User: The target is a thioredoxin domain-containing protein from Arcobacter.

Target sequence: MKAISNLEQIKEIIASREALIIYFSSKSCSVCKVLKPKIEKEVSSYFDKISFFEIKIEESLEISSYFTVFQAPTILFYLDGKEFLKEGKNISISAFINAIKRPYEMFYGE

Starting nanobody: QVQLVESGGGLVQAGGSLRLSCAASGSVASIKATGWYRQAPGKQRELVAAIFIAQRERYADSVKGRFTLSRDNAKNTVYLQMNSLKPEDTAVYYCNVFQGQSYWGQGTQVTVSS

In silico complex, binder last:
């Protein structure tokens, strides 16, 4: 996962319309450290066109405000320049994968 | 929640045409994508065509050039115009929309006779 702290940079990536996941974490979130590598590994095992970015809430309050994300962990899925899914609190990686499978298939034909 | 109703299926001779409709109701303002799938007996459900809000369209290779998507946003309806139908197109056709999760219609039967 690439760390991002510049709002305009993430907006340009979204404007590409390609699939991306934005993972919001914080320094005080111990579960975030465990969840981060699991998300990237498990999602990448099913989907090869998704880009992964990490935003630390306390380091990027401008970005967190823009996306209206103030709790960690939070995961966003963007496709076609739009927010398709937003999950927080007790994230299930398998449920997240199952939820994005159809829009991913529709977009890429895979 | 989104409710979907497919219609327009039926029996048609090979070379004929049908237009399927997928009418969405409920919380429709947030629908990001609509897809048509089909399932023939004994086969897995397969993607036929999809349309996104930004008007990106995708078609399966087996239907490309014969099937065309269109959208009526005022009616929250997506259409699948199916031309030059073949017996191999015989299936139950389902629409799927994504809004936080996938929602499916009940399906409409398309039967293409030789």
């Amino acid at each position: 996962m690439k760390a991002i702290s510049n709002l305009e940079q993430i907006k340009e990536i979204i404007a590409s319309r390609e699939a991306l996941i934005i993972y919001f974490s914080s320094k005080s979130c111990s579960v975030c450290k465990v969840l981060k590598p699991k998300i990237e590994k498990e999602v990448s095992s099913y989907f090869d066109k998704i880009s992964f970015f990490e935003i630390k809430i306390e380091e990027s309050l401008e970005i967190s405000s823009y996306f209206t994300v103030f709790q960690a962990p939070t995961i966003l899925f963007y496709l076609d320049g739009k927010e398709f899914l937003k999950e927080g609190k007790n994230i299930s990686i398998s449920a997240f994968i199952n939820a994005i499978k159809r829009p991913y298939e529709m977009f890429y034909g895979e | 929640q989104v409710q979907l109703v497919e219609s327009g299926g039926g029996l048609v001779q090979a070379g004929g045409s049908l237009r399927l409709s997928c009418a969405a109701s409920g919380s429709v303002a947030s629908i990001k994508a609509t897809g048509w799938y089909r399932q023939a007996p004994g086969k897995q459900r397969e993607l036929v065509a999809a349309i996104f809000i930004a008007q990106r369209e995708r078609y399966a290779d087996s239907v490309k050039g014969r099937f065309t998507l269109s959208r009526d946003n005022a009616k929250n309806t997506v259409y699948l115009q199916m031309n030059s139908l073949k017996p191999e197109d015989t299936a139950v056709y389902y629409c799927n929309v994504f809004q936080g999760q996938s929602y499916w219609g009940q399906g409409t039967q398309v039967t293409v006779s030789s």

Expert: Every structure and outcome here is computed, not measured, with each effect coming from a comparison of predicted interfaces.

User: Numbering each chain sequentially, the first candidate changes the binder's R to V at position 56 and G to M at position 100. What happens?

Expert: R56 in CDR2 rests against target F107, while G100 in CDR3 grazes target F84 and L85. Predicted binding is greatly reduced. No reliable pose emerges, so the new contacts are unknown. Methionine may crowd a spot suited to glycine, but either swap could be responsible.

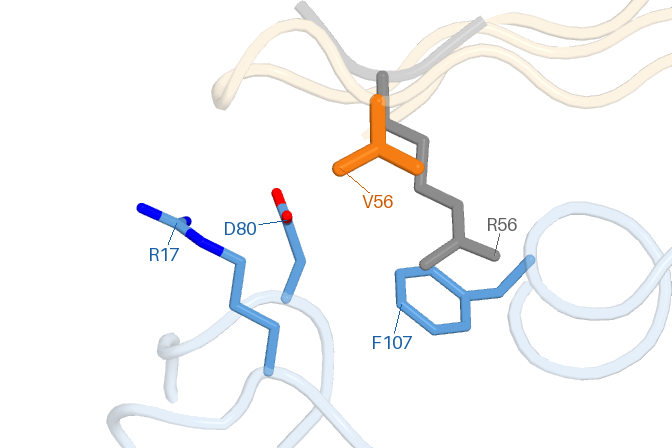
R to V at position 56 is shown near target R17, D80 and F107, with the old side chain gray, the new one orange and target residues blue. Here and below, any dashes link polar atoms that lie close in one sampled model; only those that persist from model to model count as bonds in the text.

User: What about A to F at position 33 with F to E at position 52?

Expert: A33 in CDR1 touches target F84, and F52 in CDR2 lies against target L79, D80, F84, M106 and F107. The modelled interface deteriorates sharply, leaving the binder's placement uncertain. Burying a charge in this mostly hydrophobic patch, beside an aspartate, is probably costly, and a ring at 33 may not fit.

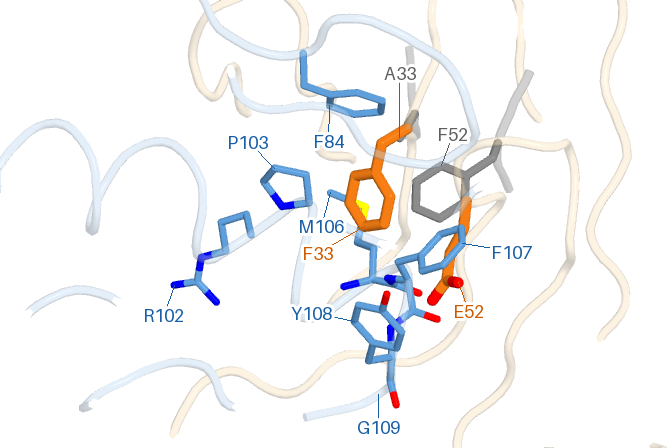
F to E at 52 and A to F at 33 are overlaid on the earlier pose near target F84, M106 and F107.

User: And G to S at position 35, R to K at position 56 and R to Y at position 58?

Expert: G35 brushes target M106, and R56 contacts target F107. R58 hydrogen-bonds to the backbone of target F107 and lies along F107, Y108 and G109. Predicted affinity is far lower, with no dependable pose. Tyrosine may be unable to reproduce arginine's flexible reach to that backbone, though its effect is not isolated.

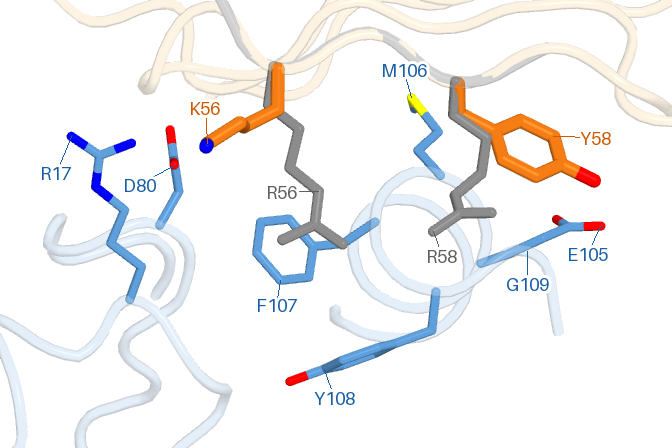
R to Y at 58 and R to K at 56 are placed on the earlier pose beside target F107, Y108 and G109.

User: How about K to R at position 32, G to Q at position 35 and A to G at position 50?

Expert: K32 leans on target K82 and F84 and hydrogen-bonds to the backbone of E83. A50 sits against target M106, which G35 only skims. This candidate is far inferior by the score and cannot be placed reliably. Glutamine might crowd the space around that methionine, while glycine removes a methyl group that touches it.

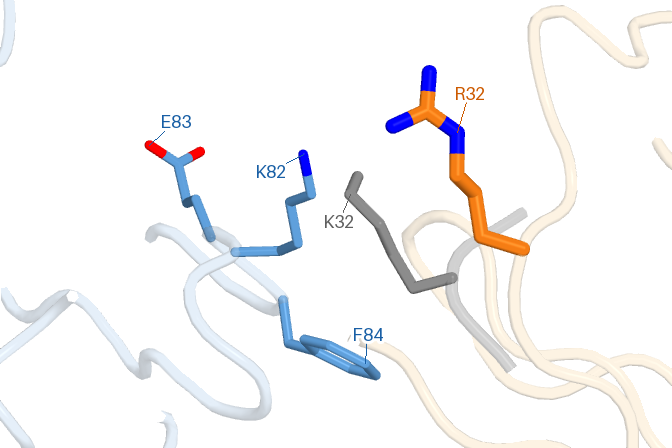
K to R at 32 is superimposed on the earlier pose by target K82, E83 and F84.

User: What does R to Y at position 58 do alongside F to I at position 98?

Expert: R58 runs along target F107 to G109, and F98 in CDR3 meets target F84 and P103. The pair is predicted to weaken binding severely. With no trustworthy pose, this candidate alone cannot show which swap does the damage.

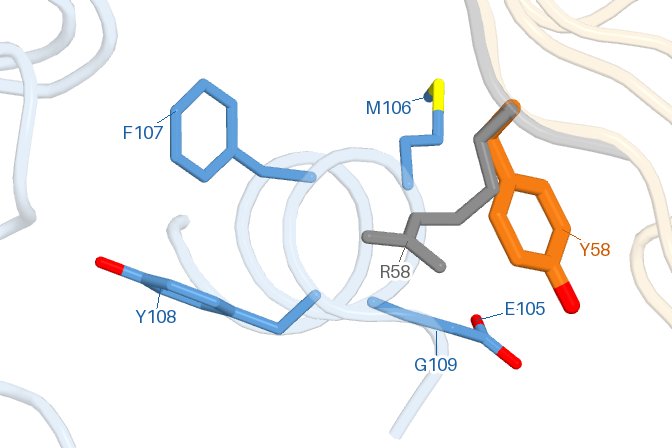
R to Y at 58 is laid over the earlier pose near target F107, Y108 and G109.

User: Suppose the swaps are F to P at position 52, R to Y at position 58 and N to Q at position 96?

Expert: F52 covers the target patch around F84, M106 and F107, R58 bonds to the adjoining backbone, and N96 lightly touches target R102 and M106. Predicted binding is much reduced, and the pose is unresolved. Proline removes a broad aromatic surface and may distort CDR2, plausibly compounding the loss of arginine.

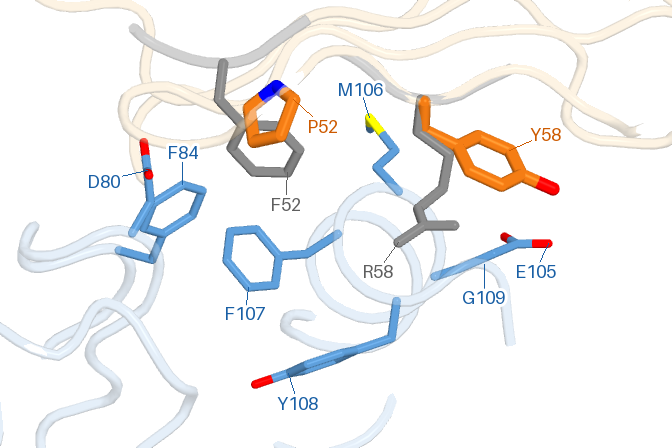
F to P at 52 and R to Y at 58 are overlaid on the earlier pose with target F84, M106 and F107.

User: What comes of T to Y at position 34 and F to W at position 52?

Expert: T34 just reaches target M106, part of the patch under F52. The modelled interface deteriorates badly, and no arrangement is convincing. Both swaps add bulk, so crowding is a reasonable guess. Keeping position 52 aromatic is not enough in this combination.

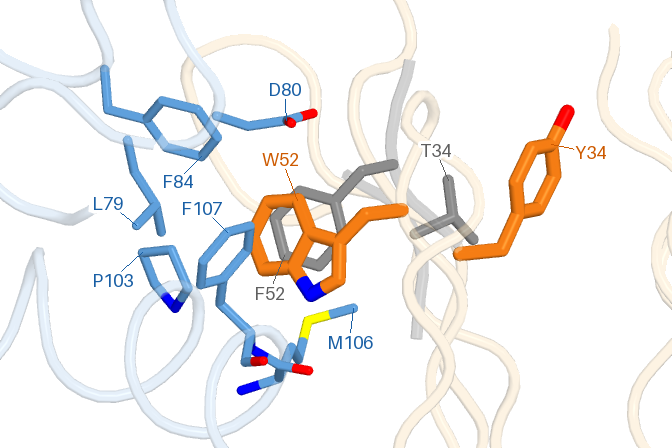
F to W at 52 and T to Y at 34 appear with target L79, F84, M106 and F107.

User: What about Q to G at position 55, E to T at position 57 and F to I at position 98?

Expert: Q55 and E57 have no consistent target contact, while F98 touches target F84 and P103. Predicted binding is improved, and this candidate replaces the start as the running best. I98 keeps both partners and adds target R102 and M106, while G55 and T57 still make no steady contact.

The branched side chain may fit better against the target helix, though the CDR2 swaps could help indirectly. Since I98 also appears in the losing pair with Y58, tyrosine now looks the likelier cause of that loss.

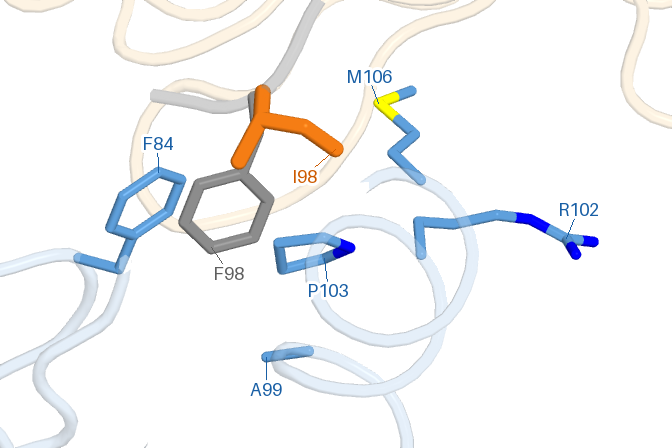
F to I at 98 is shown among target F84, R102, P103 and M106.

User: From there, what follows F to P at position 52 and R to K at position 58?

Expert: F52 now contacts target D80, F84, M106 and F107, and R58 lines target F107 to G109. Predicted affinity is much lower, without a credible pose. Retaining a positive charge at 58 does not rescue a design with proline at 52, consistent with the phenyl ring mattering.

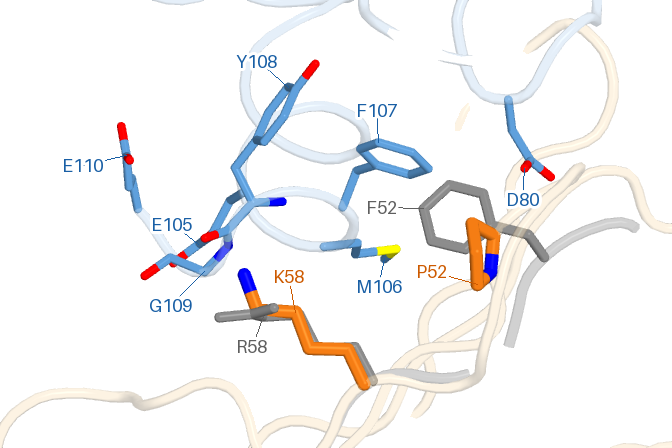
F to P at 52 and R to K at 58 are set on the earlier pose near target D80, M106, F107 and Y108.

User: And K to R at position 32, I to K at position 53 and N to G at position 96?

Expert: K32 bonds to the target's E83 backbone and touches F84, I53 rests on target K82, and N96 now meets target M106. The candidate is far inferior to the running best by the score, and its contacts are uncertain. Lysine at 53 may repel target K82, and glycine at 96 may leave a gap.

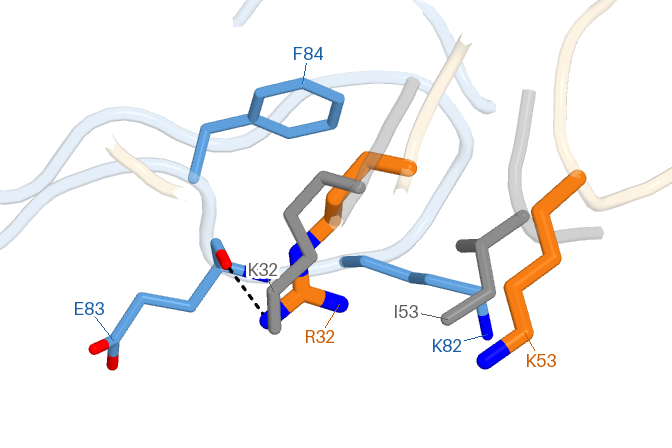
K to R at 32 and I to K at 53 are drawn beside target K82, E83 and F84.

User: How do A to S at position 54 and N to V at position 96 fare?

Expert: A54 grazes target R17 and D80, and N96 lies against target M106. Together the swaps are predicted to strengthen binding, so both join the running best. S54 hydrogen-bonds to target D80, while V96 only brushes target R102 and M106. The gain could come from the new bond, from a less polar residue beside methionine, or from both.

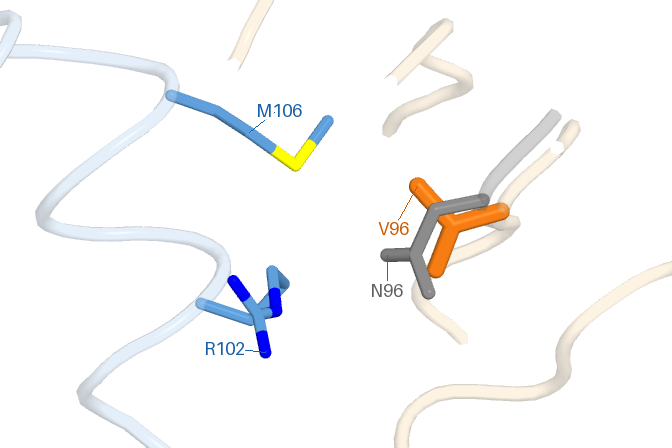
N to V at 96 appears with target R102 and M106.

User: What happens with K to Y at position 32 and R to E at position 58?

Expert: Both old residues hydrogen-bond to the target backbone, K32 at E83 and R58 at F107, and rest on neighbouring residues. Predicted binding is heavily reduced, with no reliable placement. Glutamate cannot donate arginine's hydrogen bond and may be unwelcome near the carbonyls at the target helix's end. Tyrosine's bulk could also contribute.

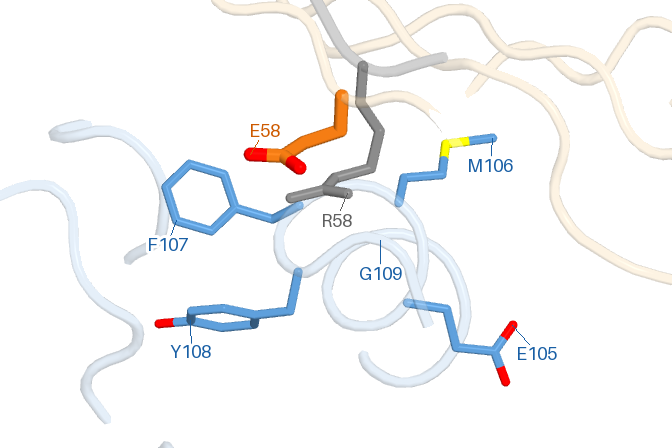
R to E at 58 is shown near target E105, F107, Y108 and G109.

User: What about K to L at position 32 with Q to S at position 99?

Expert: K32 touches target K82 and F84 and bonds to the E83 backbone, whereas Q99 has no steady partner. The modelled interface improves, and both swaps are carried forward. L32 keeps the packing without the hydrogen bond, binder A33 regains contact with target F84, and S99 stays unengaged. Leucine probably suits that ring and removes a positive charge beside target K82, although an indirect effect of S99 is possible.

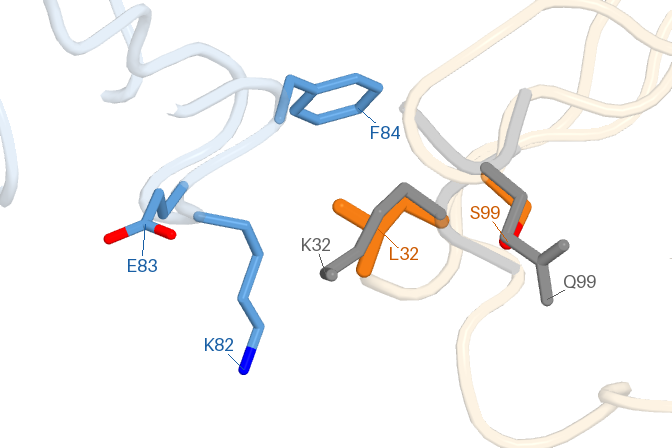
K to L at 32 and Q to S at 99 are drawn with target K82, E83 and F84.

User: And L to Q at position 32 with I to V at position 53?

Expert: Both L32 and I53 lean on target K82, and L32 also meets target F84. Predicted affinity is lower, so the running best stands. Q32 touches target F84 and hydrogen-bonds to its backbone, but V53 scarcely reaches K82. Binder A33 loses its packing on target F84, as does binder R58 on target F107. The added bond apparently fails to repay the looser fit.

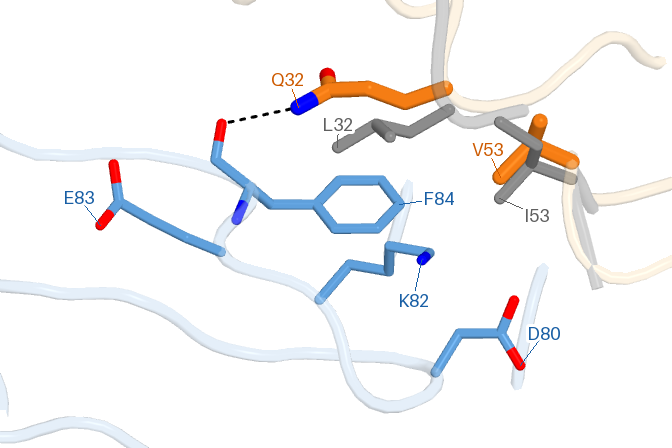
L to Q at 32 and I to V at 53 appear beside target K82, E83 and F84.

User: What do S to N at position 54 and I to A at position 98 do?

Expert: S54 bonds to target D80, and I98 nestles among target F84, R102, P103 and M106. These swaps are predicted to weaken binding greatly. N54 touches target R17 and bonds to both the side chain and backbone of D80, but A98 makes only glancing contacts. Binder A33 and Y37 also lose target F84 and M106, respectively. A hollow in the hydrophobic centre likely outweighs any polar gain at the edge.

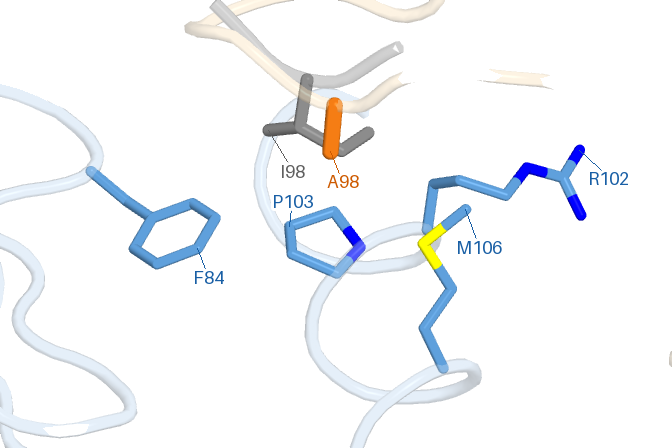
I to A at 98 is shown among target F84, R102, P103 and M106.

User: How about R to L at position 56 and R to P at position 58?

Expert: Both arginines contact target F107, with R58 also bonding to its backbone and reaching target Y108 and G109. Predicted binding is reduced. L56 still rests on F107, and binder S54 gains a backbone hydrogen bond to target D80, but P58 merely skims target M106 and F107. Losing R58's bond and reach seems the likelier cause.

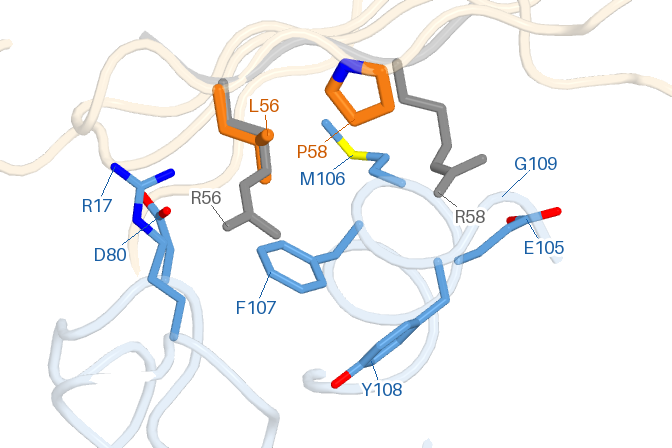
R to P at 58 and R to L at 56 are drawn near target D80, M106, F107 and Y108.

User: Which design is best overall, and what does this target want from a binder?

Expert: The best carries L32, S54, G55, T57, V96, I98 and S99. It is far superior to the start by the score, and its interface is confidently predicted.

Final sequence: QVQLVESGGGLVQAGGSLRLSCAASGSVASILATGWYRQAPGKQRELVAAIFISGRTRYADSVKGRFTLSRDNAKNTVYLQMNSLKPEDTAVYYCVVISGQSYWGQGTQVTVSS

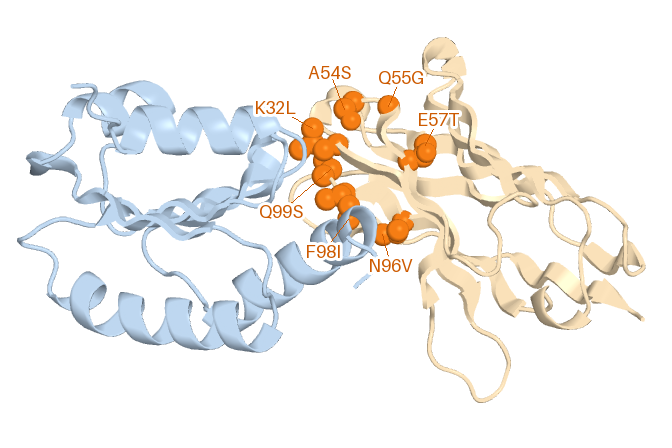
The whole final complex shows the target in pale blue and the binder in pale orange, with side chains that differ from the start as orange spheres.

The predictions favor closely fitted hydrophobic cover for target F84, P103, M106 and F107. The binder supplies it through F52 and branched I98, supported by small A33 and A50 and nonpolar V96, with aliphatic L32 and I53 against target K82. Around this centre, they favor hydrogen bonds from R58 to the target's F107 backbone and from S54 to target D80. Framework Y37 bonds to target E105, L47 touches target M106 and W104 touches target R102, though no swap tests these three.

The predictions argue against replacing F52 or R58, shrinking position 98 to alanine, adding bulk at 33 to 35, or putting lysine at 53 beside target K82. Because every candidate combines swaps, these preferences remain inferences, but extra hydrogen bonds do not appear to make up for lost packing.